The target was a resolvase/invertase-type recombinase catalytic domain-containing protein from Paenibacillus.

Target sequence: MNMTNLTVAFYIRGETPRTINKQYLTLQQFCYDYQVAHEDVIILKDIVKSDAPRPSLEPVLSGSTKIDVLVVQSYHILHIDHDQFQKISEQLSKHDVSLLILNEQKTGEAI

Starting minibinder sequence: HRHLRKLTARERRELLRLFKEAAKHPKMIKRVYPDNQIEIFDLIEELENGENEEDAGDTLRDLYEDHRDEFREVFREFQ

Every structure and every shift in binding described here was predicted by computation, not measured.

The starting design served as the template, and the first mutant changed its leucine 43 to glutamine. Basically, this pushed predicted binding sharply downward. Leu43, in the binder's third helix, had only grazed target Arg18, yet with glutamine no reliable complex emerged. Perhaps the leucine supported the binder's own fold.

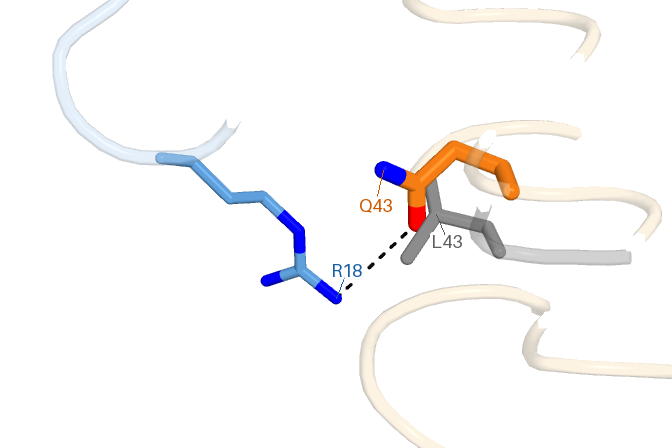
Leucine 43 to glutamine beside target Arg18, with the old side chain gray, the new one orange and the target residue blue. In every panel, a dashed line is a polar contact in that particular model; only those that persist from model to model count as bonds in the text.

By the model's reckoning, the asparagine 49 to serine mutant was a far weaker binder than the template. Either side chain, on the third helix, merely brushed target Gln105. Elsewhere, binder Gln37 lost its hydrogen bond to target Ser50, though that hardly explained so large a drop.

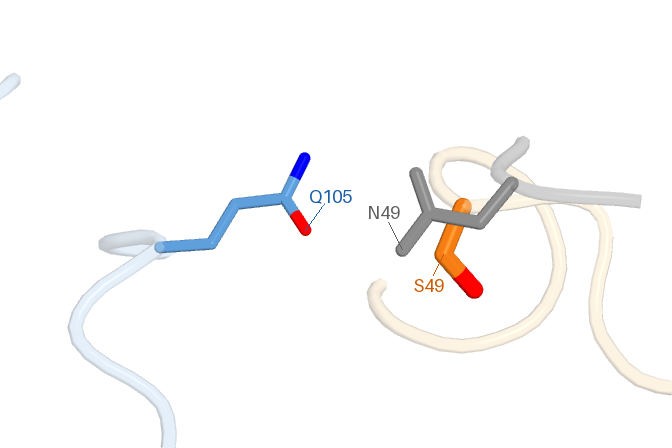
Asparagine 49 to serine, with target Gln105.

A binder with proline 26 to asparagine and glutamine 37 to arginine was predicted to be comparable to the template, which stayed in place. In the third helix, Arg37 traded a hydrogen bond to target Ser50 for a salt bridge to Asp51 and a backbone hydrogen bond to Glu15, still resting on Ile80. In the second helix, Asn26 gave up proline's packing against target Ile80 and Asp81. Binder Lys30 also left target Ile80, and binder Asp35 lost its salt bridge to target Lys49. Gains and losses may have cancelled.

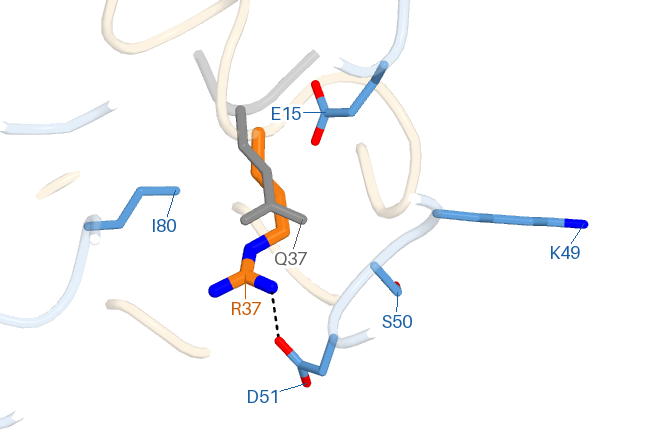
Glutamine 37 to arginine, with target Glu15, Lys49, Ser50, Asp51 and Ile80.

For isoleucine 44 to histidine with glutamate 45 to leucine, the predicted outcome was a large loss of affinity. On the third helix, Ile44 had leaned against target Thr107, while Glu45 had skimmed Asn103, Gln105 and Thr107. The mutant could not be placed with confidence. Losing a nonpolar contact or bringing leucine to a polar patch might have been responsible.

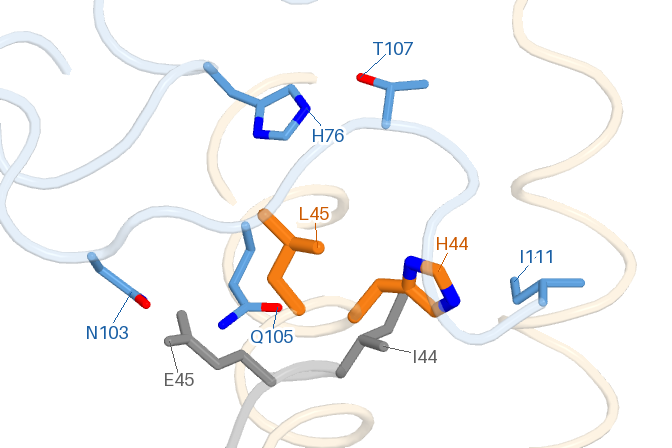
Isoleucine 44 to histidine and glutamate 45 to leucine, with target Asn103, Gln105 and Thr107.

Binding was modelled for proline 34 to alanine, which hurt it badly. This binder loop residue had made only glancing contact with target Glu15 and Lys49, but alanine left the docking uncertain. Proline restricts the backbone, so it may have shaped the loop leading into the third helix.

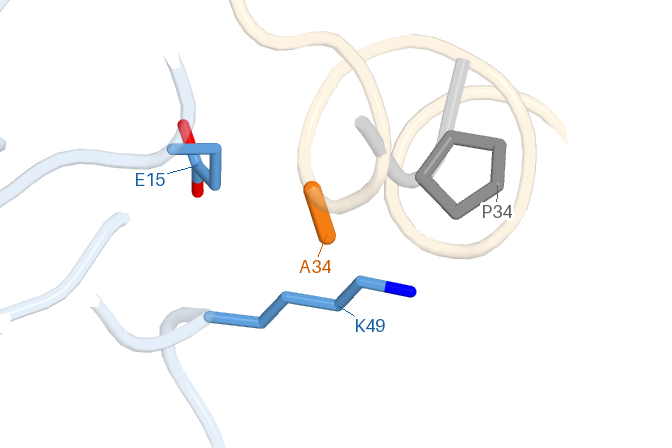
Proline 34 to alanine, laid onto the template's pose, with target Glu15 and Lys49.

Judged against the template, aspartate 42 to asparagine conferred greatly diminished predicted binding. Asp42, on the third helix, had lain against target Lys22, and its replacement gave no dependable complex. Since the two side chains are nearly the same size, the negative charge or the pattern of hydrogen-bond acceptors probably mattered.

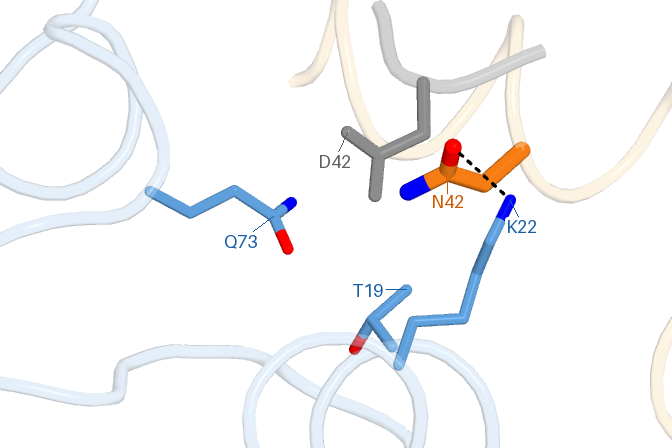
Aspartate 42 to asparagine, with target Thr19, Lys22 and Gln73.

Proline 26 to valine, together with leucine 43 to aspartate, drove computed binding far downward. Pro26 had sat against target Ile80 and Asp81, and Leu43 at the fringe of Arg18; the mutant's placement was unresolved. Neither change was isolated, although a polar residue at position 43 had again accompanied a steep fall.

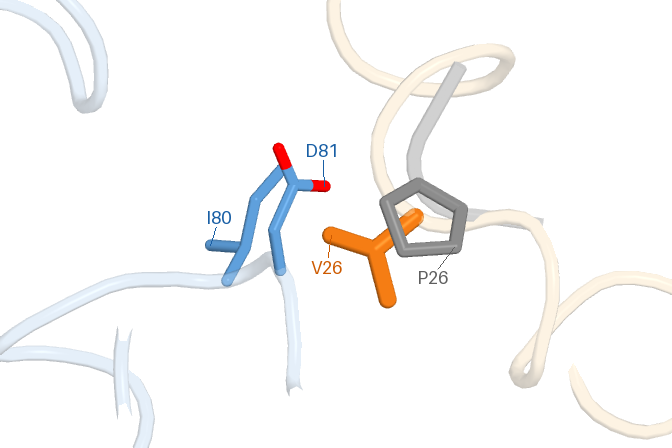
Proline 26 to valine, laid onto the template's pose, with target Ile80 and Asp81.

The model rated aspartate 35 to glutamate plus glutamate 45 to threonine a much weaker binder than the template. Asp35 had formed a salt bridge from the binder's loop to target Lys49, and Glu45 had lightly met the patch around target Asn103. No trustworthy arrangement remained. A longer acid at 35 or a missing one at 45 could have been the cause.

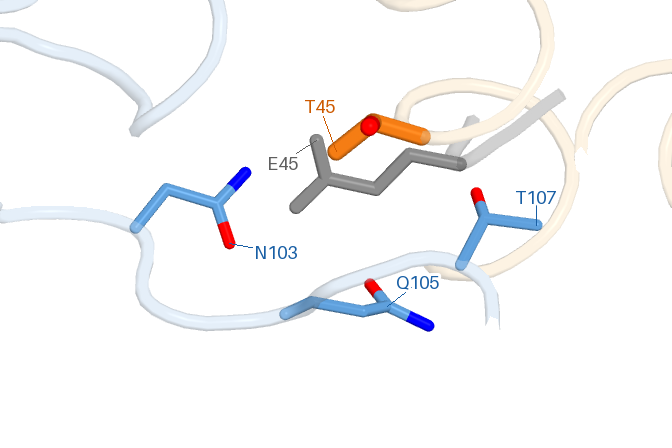
Glutamate 45 to threonine, with target Asn103, Gln105 and Thr107.

With lysine 30 to glutamine, the binder was a stronger predicted hit and became the new template. Lys30, in the second helix, had formed salt bridges with target Asp51 and Asp81 and pressed against Ile80, whereas Gln30 scarcely reached Asp51. The contacts did not explain the gain, but those salt bridges were apparently dispensable.

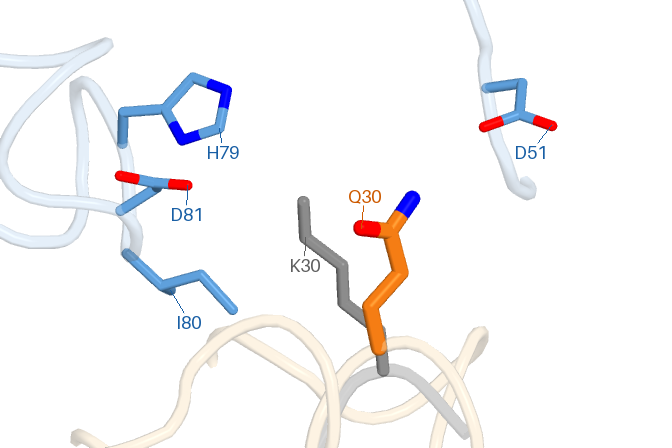
Lysine 30 to glutamine, with target Asp51, His79, Ile80 and Asp81.

For isoleucine 38 to arginine with phenylalanine 41 to tyrosine, the prediction was a severe loss of affinity. From the third helix, Ile38 had nestled against target Arg13, Gly14, Glu15 and Thr19, and Phe41 against His76, Ile80 and Thr107. The mutant found no convincing fit. Arginine may have been repelled by target Arg13, or tyrosine's hydroxyl may have been costly to bury.

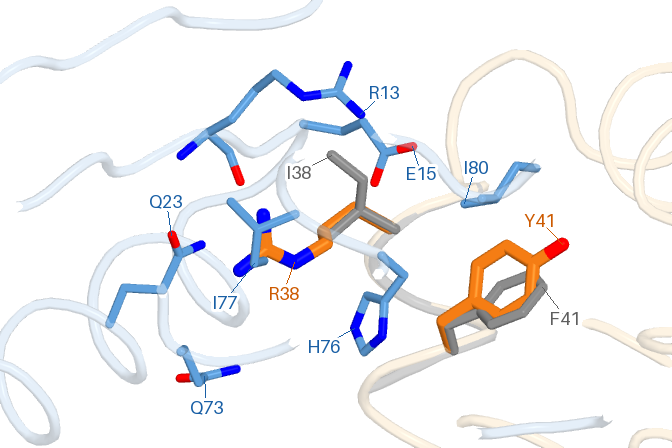
Isoleucine 38 to arginine and phenylalanine 41 to tyrosine, laid onto the template's pose, with target Arg13, Glu15, His76 and Ile80.

Binding was computed for glutamate 39 to tyrosine, which weakened it. This third-helix position kept its backbone hydrogen bond to target Glu15, but its packing moved from Thr19 to Thr16 and Arg18. Binder Asp42 took over from Glu45 in a salt bridge with target Lys22 and lost its hydrogen bond to target His76, while binder Ile38 left target Thr19. The bulky ring seemed to unsettle its neighbors.

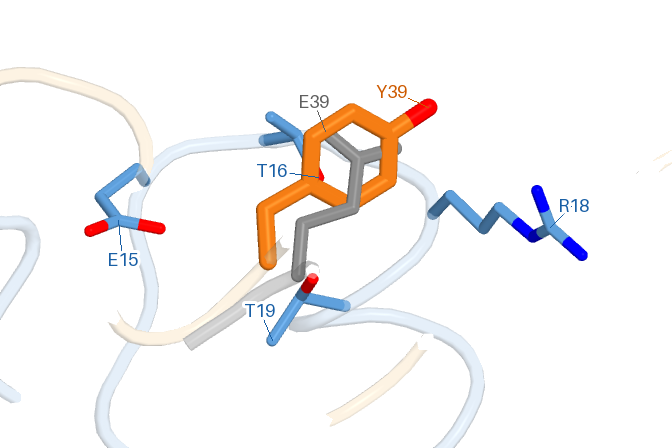
Glutamate 39 to tyrosine, with target Glu15, Thr16, Arg18 and Thr19.

Compared with the template, isoleucine 29 to serine with glutamate 48 to methionine gave much poorer predicted binding. Ser29, in the second helix, lost a faint contact with target Ile80. Met48, in the third, stayed against target Gln105 and also reached Ile111. Meanwhile, binder Ile44 came off target Thr107, and binder Glu45 lost a hydrogen bond to target Asn103. The added nonpolar contact apparently could not compensate.

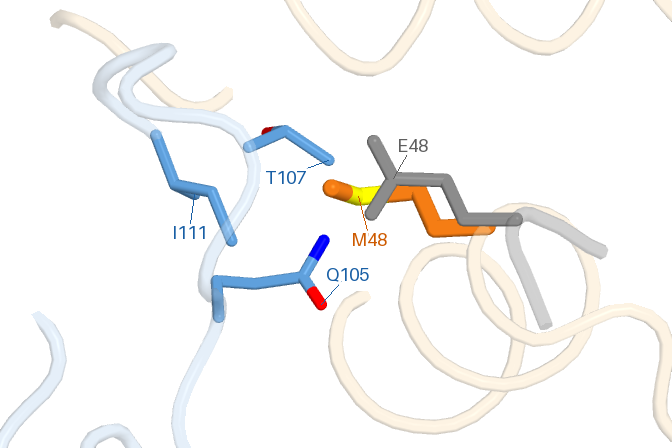
Glutamate 48 to methionine, with target Gln105, Thr107 and Ile111.

Put simply, phenylalanine 41 to lysine sent expected binding steeply downward. The ring had covered target His76, Ile80 and Thr107, and with lysine the model could not settle on a complex. A flexible, charged side chain was probably a poor match for this partly nonpolar surface.

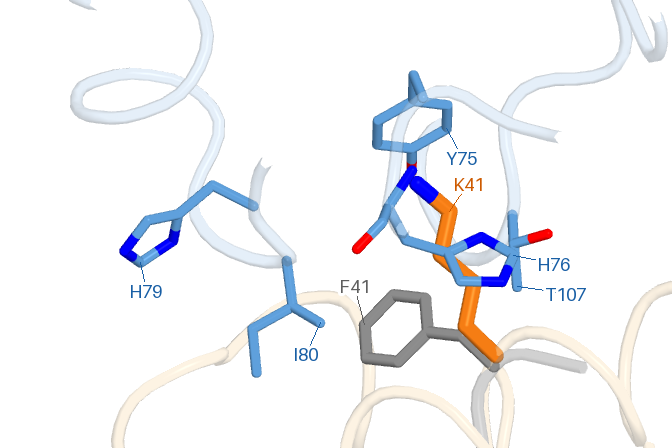
Phenylalanine 41 to lysine, laid onto the template's pose, with target His76, Ile80 and Thr107.

In the model's estimate, phenylalanine 41 to leucine made a weaker binder than the template. Leucine still met target His76 and Ile80, but not Thr107. Binder Pro26 and Ile44 lost their packing against target Asp81 and Thr107, respectively, although binder Glu39 and Asp42 gained contacts with target Thr16 and Thr19. The drop was milder than with lysine, suggesting that nonpolar character helped and the larger ring helped more.

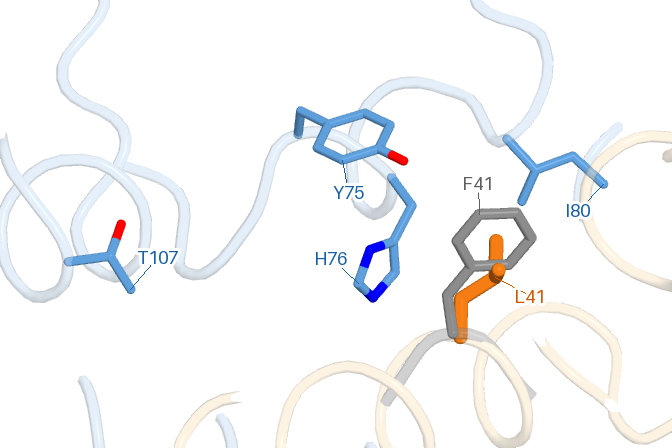
Phenylalanine 41 to leucine, with target Tyr75, His76, Ile80 and Thr107.

The binder with alanine 9 to proline and isoleucine 38 to threonine was a stronger predicted hit than the template, and replaced it. Position 9, in the first helix, had no lasting target contact before or after. Thr38 exchanged isoleucine's packing for hydrogen bonds to target Arg13 and Glu15, keeping the backbone bond to Glu15. Binder Gln37 swapped its own backbone bond with target Glu15 for a hydrogen bond to the backbone of Ser50. Binder Glu39 gained a hydrogen bond to target Thr16, and binder Gln30 settled against target Ile80. A small hydroxyl-bearing residue plausibly suited this polar site, but the two changes were never separated.

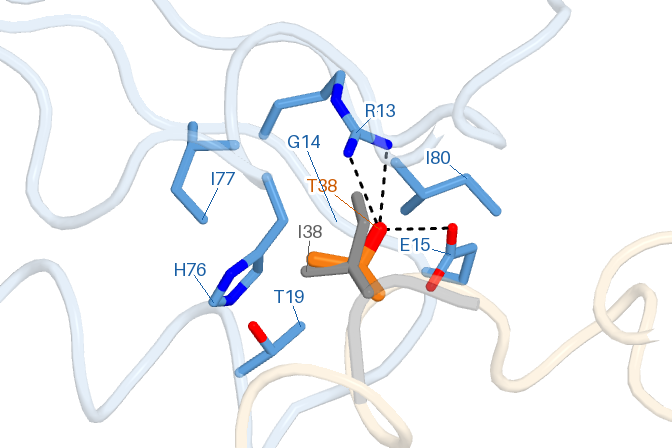
Isoleucine 38 to threonine, with target Arg13, Gly14, Glu15 and Thr19.

For aspartate 42 to histidine with asparagine 49 to serine, the computed result was a heavy loss of affinity. In this template, Asp42 had hydrogen-bonded to target Thr19, Gln73 and His76, while Asn49 had just reached Gln105. The mutant had no well-defined binding position. Histidine may have broken that network, but serine 49 had already been damaging alone.

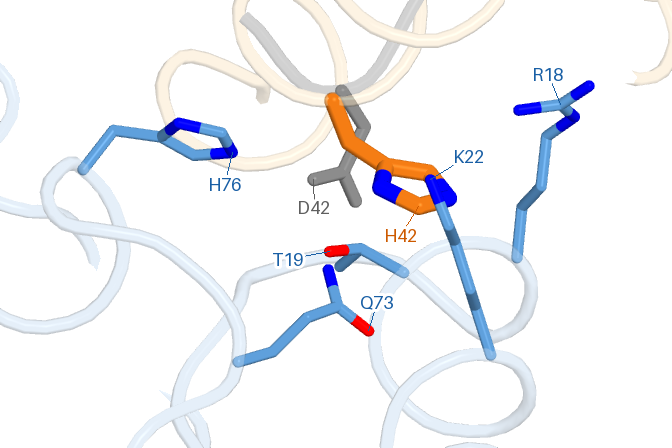
Aspartate 42 to histidine, laid onto the template's pose, with target Thr19, Lys22, Gln73 and His76.

The best design carried alanine 9 to proline, lysine 30 to glutamine and isoleucine 38 to threonine. It was predicted to bind far better than the start, with a confidently modelled interface.

Final sequence: HRHLRKLTPRERRELLRLFKEAAKHPKMIQRVYPDNQTEIFDLIEELENGENEEDAGDTLRDLYEDHRDEFREVFREFQ

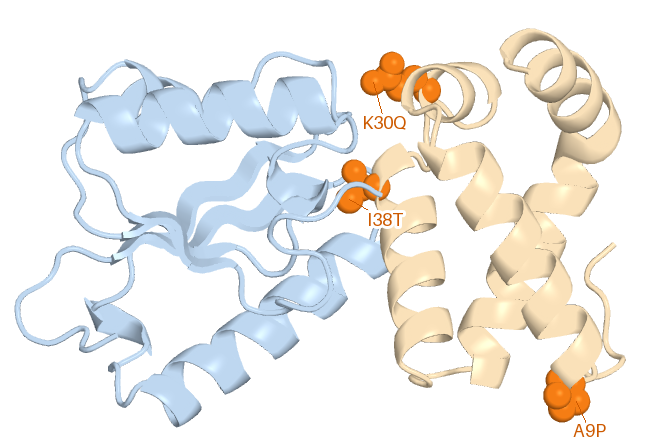
The final complex, with the target pale blue, the binder pale orange and the side chains that differ from the start as orange spheres.

The predictions favored an interface carried by the binder's third helix. It presented a small hydrogen-bonding residue at 38 to target Arg13 and Glu15 (tested only alongside Pro9), phenylalanine at 41 to target His76 and Ile80, and aspartate at 42 to target Thr19, Gln73 and His76. Around these, binder acids met target bases: Asp35 paired with Lys49, Glu45 and Glu46 with Lys22, and Glu46 and Asp55 with Arg18. Binder Pro26, Ile29, Gln30 and Gln37 gathered around target Ile80, with glutamine preferred over lysine at 30.

The predictions disfavored shrinking or charging binder Phe41, neutralizing Asp42 and placing tyrosine at 39. They also favored keeping Pro34, Leu43 and Asn49, which had made little contact with the target and yet were costly to replace.